Nanobody substitutions against a YopX family protein

The target is a YopX family protein from Megamonas funiformis, possibly a single domain of it: MDKILFRAKEKKNNTWVYGSYIQKGDTHLILPKGQYRSKKIHLYTLGQYVTTDPYGHDVYEGDILNVDDEYLALVDFDNERRGFVLNSTTLNEPFEDSITEFYVGGNKYDNPELVEEIEKRE

Starting nanobody (both chains are numbered sequentially, not by an antibody scheme): EVQLVESGGGVVQPGGSLRLSCVASRIISDGLFMAWYRQTPGNQRDWLATIIGKRFTVYADSVKGRFTVSRDNAKNTVYLQMNSLRPEDTALYYCRDTLYDYWGQGTLVTVSS

The predicted pose of the binder on its target:
């Protein structure tokens, strides 16, 4: 495991913060790397780092990927598999198995229209 | 940090065409999602189209078949080709870098009969 990192939206300004997740009772926080102040976060936006795409962009839980320039997929966690999976209209598969080319470009919180496209049926 | 500048807006008759451009201040990678939105006064921005990677595109139902998004990474530019324009397409058009959540300042399109 090369990297233990989380992101979430900060309550104060609704912008993404990245760092270590801290829970103090009912309060949920992220401490950004190299900083001394933690930030209160919207827990529902909390996501764990999963991998890095070929362009060097970090991929987090909740991200939307272009896979093989063929389809969109949501990076999700599957409780039955206890691991991260890619979800699309045609596939639910473990993130690491058959994917040779992928790029992150959005996420389900900022790009709900793309989630609708992923969930769309013929 | 990326600055996005839209251009190509103007006044056009119903049934006409316009091509909008969105120029980025830095290199746009093939993996970057770029999107077009529009906004009328008093309303939220409506999503129109997103280009993902080289050629994978998705469109809102309201513009499917009439609008085409494309990109030219050598010019750091994304295009919105708008055909068969209607009066209800009158709006301020924005491009958006969805990975970093940057927006342009918009370009006005007026479709008048």
């Amino acid at each position: 495991m090369d990297k233990i990192l989380f992101r979430a939206k900060e309550k104060k300004n609704n912008t993404w913060v990245y760092g270590s997740y801290i829970q103090k009772g009912d309060t949920h926080l992220i401490l950004p790397k190299g900083q001394y102040r933690s930030k209160k976060i919207h827990l529902y936006t909390l996501g764990q780092y999963v991998t890095t795409d070929p362009y060097g962009h970090d991929v987090y839980e909740g991200d939307i990927l272009n896979v093989d320039d063929e389809y969109l997929a949501l990076v999700d966690f599957d409780n039955e598999r206890r691991g991260f999976v890619l979800n699309s209209t045609t596939l639910n598969e473990p993130f690491e198995d058959s994917i040779t080319e992928f790029y992150v470009g959005g996420n389900k919180y900022d790009n709900p229209e793309l989630v609708e496209e992923i969930e769309k049926r013929e | 940090e990326v600055q996005l500048v839209e251009s190509g807006g103007g006044v056009v008759q119903p049934g006409g065409s316009l091509r909008l451009s969105c120029v980025a201040s830095r290199i746009i990678s093939d993996g970057l999602f770029m999107a077009w939105y529009r906004q009328t006064p008093g309303n939220q921005r409506d999503w129109l189209a997103t280009i993902i990677g080289k050629r994978f595109t998705v469109y809102a139902d309201s513009v499917k078949g009439r609008f085409t998004v494309s990109r030219d990474n050598a010019k750091n530019t994304v295009y919105l080709q708008m055909n068969s324009l209607r009066p209800e397409d009158t709006a301020l058009y924005y491009c958006r870098d969805t990975l970093y959540d940057y927006w342009g300042q918009g370009t006005l399109v007026t479709v008048s009969s």

None of these binders has been made or tested, and all structures and binding effects are predictions.

Trial 1. Let's talk about F33W, in CDR1. It makes little difference to predicted binding. The binder's Phe33 rests on a largely hydrophobic patch formed by target Ile64, Leu65, Asn66, Leu72, Gly105 and Leu114. Tryptophan keeps these contacts and also reaches target Tyr103, Val104 and Gly106. Elsewhere, binder Phe56 gains target Asp69, while binder Ser29 loses target Tyr55. The patch seems to have room for a larger ring without rewarding it. The starting design remains the current lead.

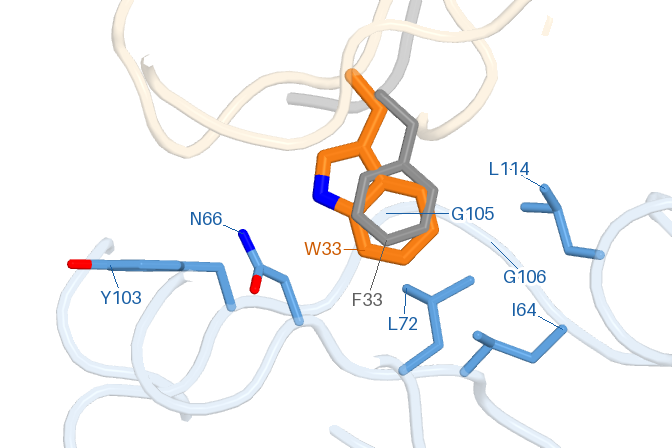
F33W, with the old side chain in gray, the new one in orange and target residues, including Ile64, Asn66, Leu72, Tyr103 and Leu114, in blue. These views use one predicted model apiece and draw its polar contacts as dashes; the text goes by what most predictions agree on, which may be fewer bonds.

Trial 2. Following L99Y, in CDR3, the complex with the target is predicted to be more stable. Leucine and tyrosine both lie against target His57, Val104 and Gly105, and both make a backbone-to-backbone hydrogen bond with Gly105. Since the partners are unchanged, the contacts alone do not explain the gain. A flat aromatic ring may simply cover the histidine and the neighboring strand better than a branched chain does. L99Y is carried forward.

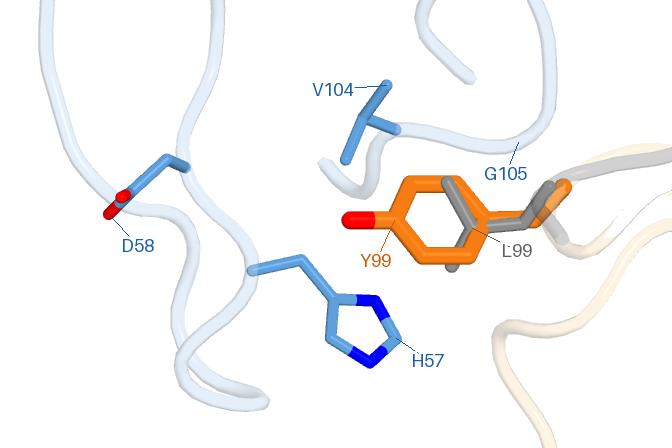
L99Y beside target His57, Asp58, Val104 and Gly105.

Trial 3. Engagement of the target by the F33Y variant wanes in the prediction. In the current lead, Phe33 touches target Asn66, Leu72, Gly105 and Leu114. Tyrosine keeps Gly105 and picks up Val104, but loses the asparagine and both leucines. The hydrogen bond from framework Tyr37 to target Glu113 also disappears. Tryptophan was tolerated here, so size is an unlikely cause. More plausibly, a hydroxyl at the tip of the ring is costly to bury in this patch and shifts the side chain. Phe33 stays.

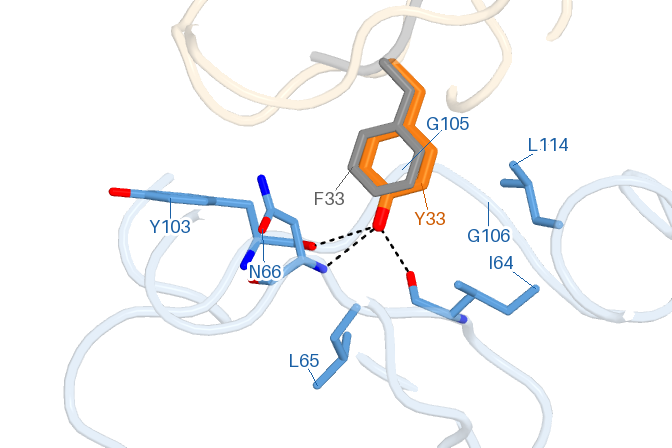
F33Y among target Ile64, Leu65, Asn66, Tyr103, Gly105 and Leu114.

Trial 4. Next to the current lead, the I52P variant is predicted to bind the target better. Proline at this CDR2 position meets the same target residues as isoleucine, Asn66 and Leu72. The differences lie elsewhere: framework Trp47 now reaches target Leu114, and binder Arg55 settles against target Asp69 and hydrogen bonds to the backbone of Asp68. Proline restricts backbone motion, so it may hold CDR2 in a shape that suits the target's acidic loop. I52P joins L99Y in the current lead.

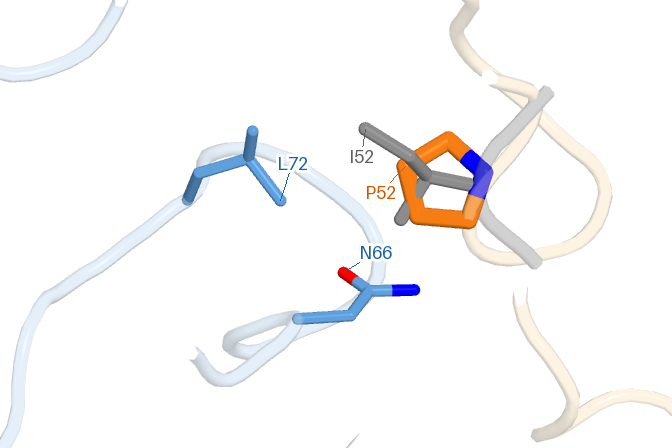
I52P facing target Asn66 and Leu72.

Trial 5. Consider R55Y/T98V, which leaves predicted binding about where it was. In CDR2, tyrosine gives up the arginine's salt bridge with target Asp69 and its hydrogen bond to the Asp68 backbone, but still touches Asp69 and bonds to it through its own main chain. In CDR3, valine lacks the hydroxyl with which Thr98 bonds to the backbone of target Gly105, and only grazes the surface. Binder Trp47 also loses target Leu114. The lost polar bonds may be worth little, since water competes for them, although opposing effects of the two substitutions could cancel. Neither is kept.

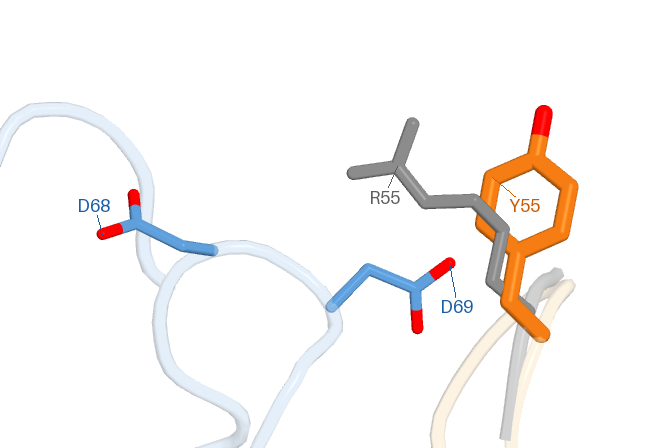
R55Y next to target Asp68 and Asp69.

Trial 6. Let's talk about P52T/Y59R, both in CDR2. The pair has no clear effect on predicted binding. Threonine loses the proline's contact with target Leu72 but adds a hydrogen bond to Asn66. Position 59 hardly reaches target Glu117 as either tyrosine or arginine. Binder Phe33 gains target Val104, whereas binder Thr50 loses Leu114 and binder Arg55 loses hydrogen bonds to the acidic loop. Gains and losses appear to balance, suggesting that a compact polar residue can also fit at position 52. The current lead is unchanged.

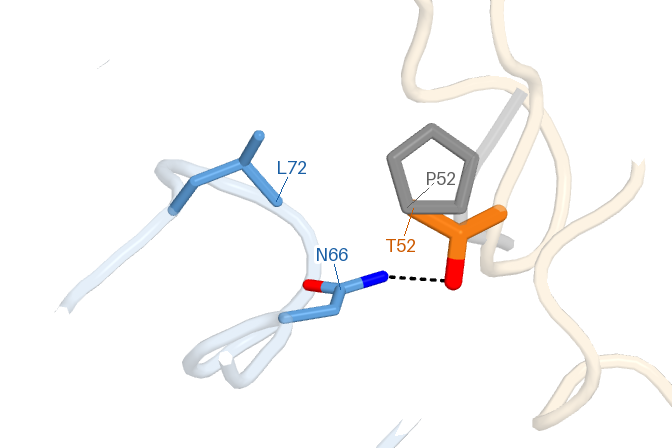
P52T with target Asn66 and Leu72.

Trial 7. Following F33Y/G53R, the modelled complex is much less stable. Tyr33 hydrogen bonds to the backbone at target Asn66 and Tyr103 but leaves Leu65, Leu72 and Leu114. In CDR2, where glycine made almost no contact, Arg53 lies along target Asp69 and Tyr103, hydrogen bonds to the latter and forms a salt bridge with Glu101. Meanwhile binder Pro52 loses target Leu72, Ser29 loses target Tyr55, and Lys54 loses its main-chain bond to target Asp69. The new polar bonds apparently cannot make up for the disrupted fit. F33Y was unfavorable alone on an earlier lead, and the share due to G53R is unknown. Both are dropped.

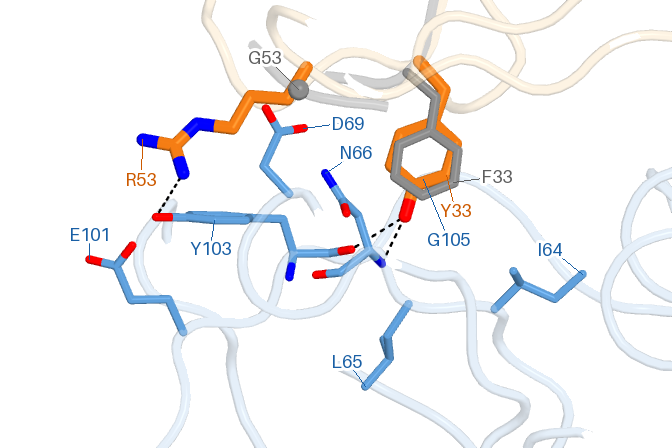
F33Y/G53R with target Leu65, Asn66, Asp69, Glu101, Tyr103 and Gly105.

Trial 8. Predicted engagement of the target by the P52R variant falls sharply. The variant cannot be placed on the target with confidence, so its contacts are unknown. Isoleucine, proline and threonine, all uncharged and fairly compact, have each fitted beside target Asn66. A long, charged arginine probably finds neither room nor a suitable partner there. Pro52 stays.

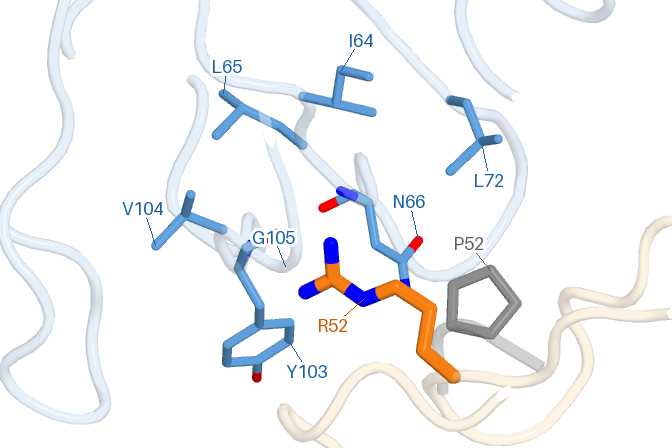
P52R laid onto the earlier design's pose, with target Ile64, Leu65, Asn66, Leu72, Tyr103 and Val104.

Trial 9. Next to the current lead, the Y99D variant is expected to bind worse. Aspartate loses the tyrosine's contacts with target His57 and Val104 and the backbone pairing with Gly105, which it now only brushes. Binder Tyr100 loses its hydrogen bond to His57, and binder Ser29 leaves target Tyr55. A short, charged side chain probably cannot cover a surface that accepts leucine and prefers tyrosine. Tyr99 is retained.

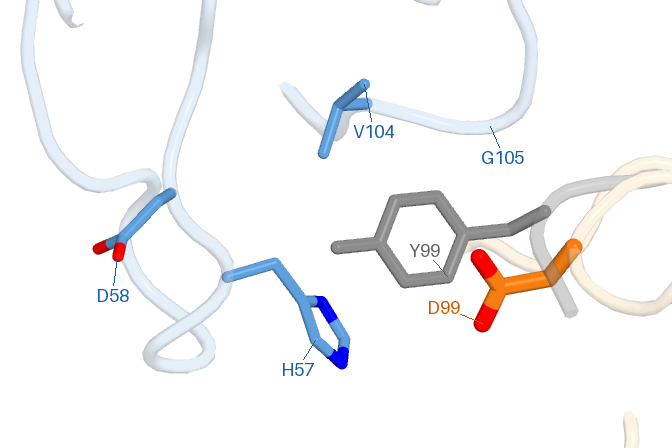
Y99D near target His57, Asp58, Val104 and Gly105.

Trial 10. Consider S29R/G31F, both in CDR1, which improves predicted binding. Arg29 touches target Tyr55, as serine did. Gly31 made only glancing contact, whereas Phe31 rests against target Tyr55, Asp69 and Tyr103, and its main chain hydrogen bonds to Tyr55. The gain comes even though binder Arg55 loses its salt bridge with target Asp69 and its bond to the Asp68 backbone. A ring filling space beside the target's tyrosines is a plausible explanation, but neither substitution is tried alone, so the credit belongs to the pair. Both enter the current lead.

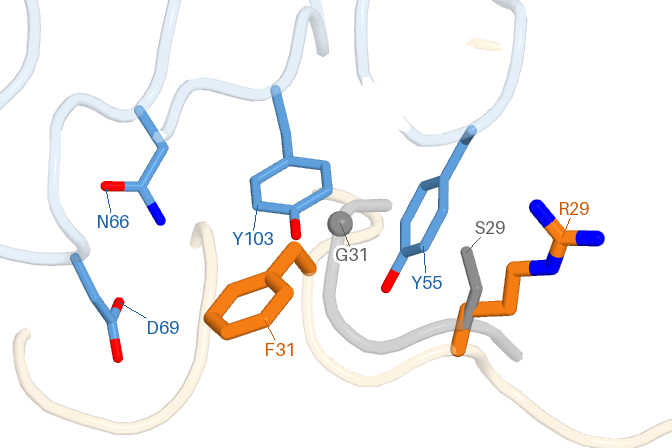
S29R/G31F with target Tyr55, Asn66, Asp69 and Tyr103.

Trial 11. Let's talk about F56R, in CDR2. It greatly weakens predicted binding. Phe56 spreads across target Asn66, Asp69, Glu70, Tyr71 and Leu72, while arginine merely skims the last three and forms no salt bridge despite the nearby acids. Binder Phe31 and Arg55 lose their main-chain bonds to target Tyr55 and Asp69, respectively, and Trp47 loses target Leu114. This stretch of the target seems to need a broad nonpolar face more than a complementary charge. Phe56 stays.

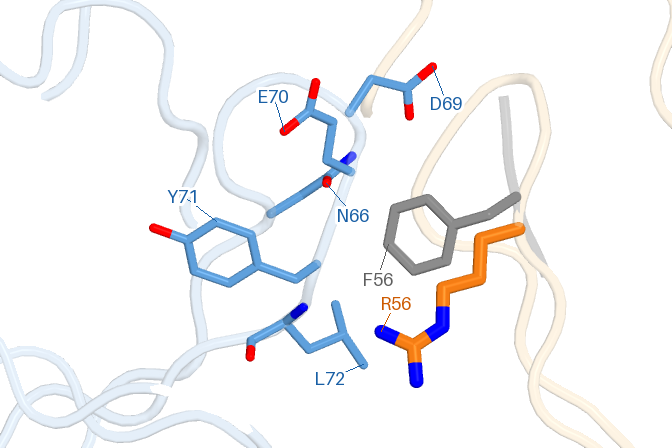
F56R over target Asn66, Asp69, Glu70, Tyr71 and Leu72.

Trial 12. Following F33Y/Y99L, the complex is predicted to be far less stable. Tyr33 again leaves the target's leucines, this time for Tyr103, Val104 and Gly105. Leu99 still touches target His57 and Val104 but loses Gly105 and the backbone pairing. Binder Phe31 loses target Asp69 and its bond to Tyr55, and Trp47 loses target Leu114. On earlier leads, tyrosine at 33 and leucine at 99 were each the poorer choice, so both probably contribute. Neither is kept.

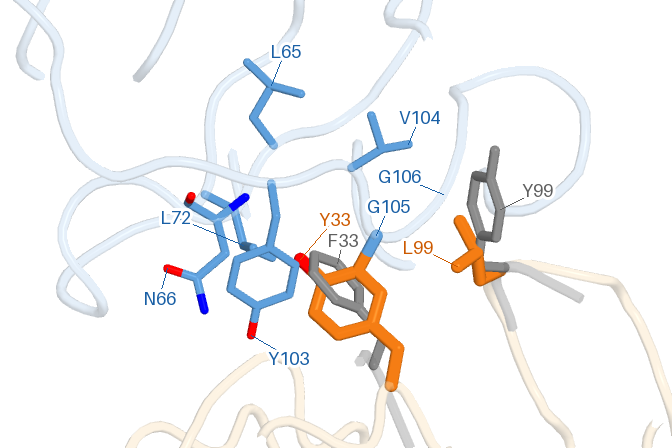
F33Y/Y99L with target Leu65, Asn66, Leu72, Tyr103, Val104 and Gly105.

Trial 13. Engagement of the target by the T50Y/Y99R variant drops steeply in the model. In CDR2, Tyr50 keeps the threonine's contact with target Leu114 and adds hydrogen bonds to Asn111 and Glu113. Arg99 touches target Tyr55 and His57, forms a salt bridge with Asp53 and bonds to the Val104 backbone, but abandons the pairing with Gly105. Binder Phe31 comes away from target Tyr55 and Asp69. The added polar bonds seem a poor exchange for the CDR1 and CDR3 contacts, though the loss cannot be assigned to either substitution. The current lead stands.

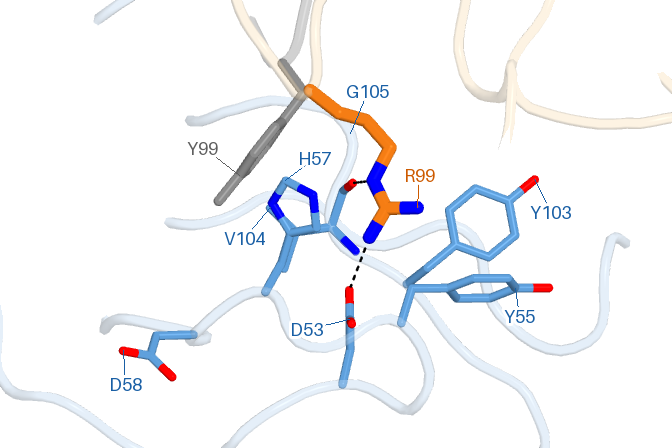
Y99R with target Asp53, Tyr55, His57, Val104 and Gly105.

Trial 14. Next to the current lead, the F56N/V58M variant is predicted to bind far worse. Asn56 hydrogen bonds to target Asn66 and, through its main chain, to Asp69, but gives up Glu70, Tyr71 and Leu72. Nearby in CDR2, Met58 keeps the valine's contact with target Leu72 and loses Glu117. Binder Leu32 and Phe33 gain target Tyr103 and Val104, respectively, and Arg55 regains its salt bridge with target Asp69, but Phe31 loses target Tyr55 and Asp69. Reduced aromatic coverage may outweigh these gains. Both substitutions are discarded.

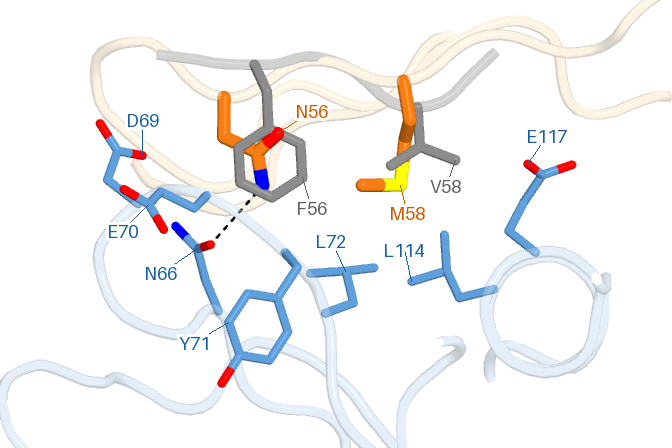
F56N/V58M with target Asn66, Asp69, Glu70, Tyr71, Leu72 and Glu117.

Trial 15. Consider R55N/F56T, which lowers predicted binding. Asn55 keeps the main-chain bond to target Asp69 and adds a side-chain bond, but loses the salt bridge that Arg55 makes with Glu70 in the current lead. Thr56 hydrogen bonds to target Asn66 and falls short of Tyr71 and Leu72. Binder Trp47 loses target Leu114 and Glu117, and Phe31 loses its bond to target Tyr55. Given trials 5 and 11, the missing ring at 56 is the likelier cause, though it is not isolated here. The pair is not kept.

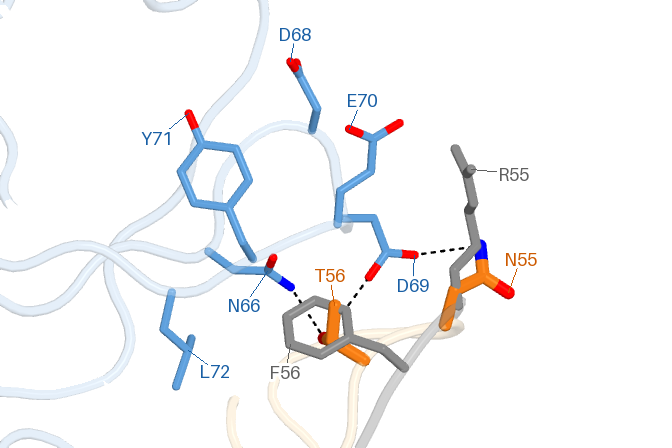
R55N/F56T with target Asn66, Asp68, Asp69, Glu70, Tyr71 and Leu72.

Trial 16. Let's talk about L32M, in CDR1. Predicted binding is essentially unchanged. Leucine is only just in reach of target Tyr55 and His57, and methionine only of Tyr55. Binder Val58 loses target Glu117, while framework Asp61 moves away from that same like-charged residue. Position 32 appears too peripheral for this conservative exchange to matter. Leu32 stays.

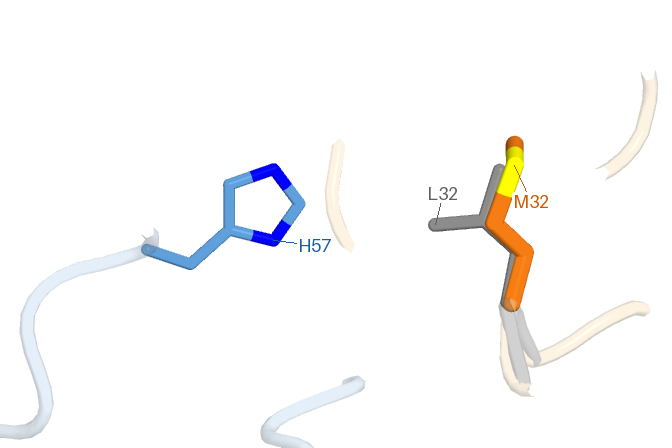
L32M near target His57.

Trial 17. Following F56N, the computed complex is less stable. Asparagine hydrogen bonds to target Asn66 and touches Asp69, Glu70 and Tyr71, but misses Leu72. Binder Phe33 gains target Tyr103, while Arg29 loses target Tyr55 and Phe31 loses both Asp69 and its bond to Tyr55. A small amide seems unable to replace the ring, even with a new hydrogen bond. The loss is milder than in trial 14, suggesting that V58M added harm there. Phe56 is retained.

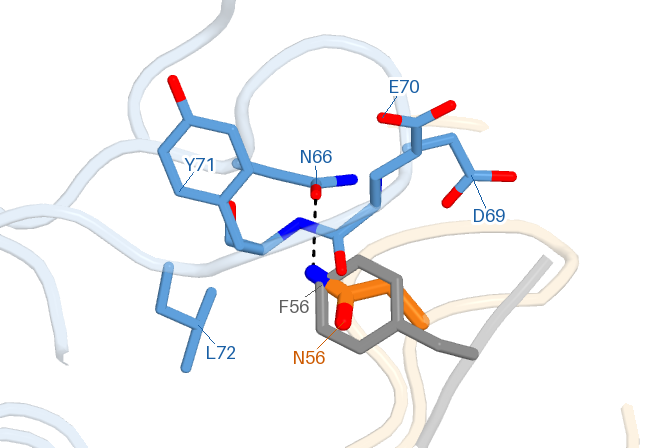
F56N over target Asn66, Asp69, Glu70, Tyr71 and Leu72.

The best design overall is the lead from trial 10, carrying S29R/G31F/I52P/L99Y. It is predicted to bind far better than the starting nanobody, and its modelled interface is confident.

Final sequence: EVQLVESGGGVVQPGGSLRLSCVASRIIRDFLFMAWYRQTPGNQRDWLATIPGKRFTVYADSVKGRFTVSRDNAKNTVYLQMNSLRPEDTALYYCRDTYYDYWGQGTLVTVSS

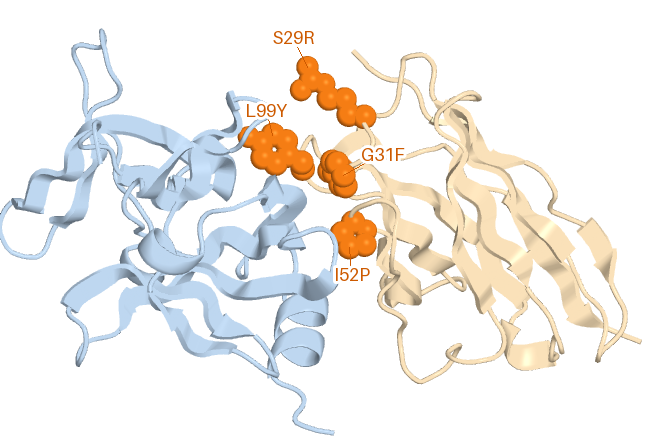
The whole final complex, with the target in pale blue, the binder in pale orange and the side chains that differ from the start as orange spheres.

The predictions favor a binder that covers this target's strands with aromatic side chains. Position 33 does best with phenylalanine or tryptophan against target Leu65, Leu72 and Leu114. Position 56 favors phenylalanine across target Asn66 and Asp69 to Leu72. Position 99 favors tyrosine over target His57 and Val104, with its backbone paired to Gly105. Position 52 suits a compact, uncharged residue, with proline preferred to isoleucine, and Arg29 with Phe31 is favored as a pair around target Tyr55. Binder Tyr37, Trp47, Thr50 and Val58 meet the target's helical residues Glu113, Leu114 and Glu117, though their individual worth is untested. Positions 32, 55, 59 and 98 look more permissive, on limited evidence.

The predictions disfavor tyrosine at 33, arginine at 52, aspartate at 99, and arginine or small polar residues at 56. Above all, they argue against trading close aromatic contact for extra hydrogen bonds or salt bridges, even where the target offers acidic partners.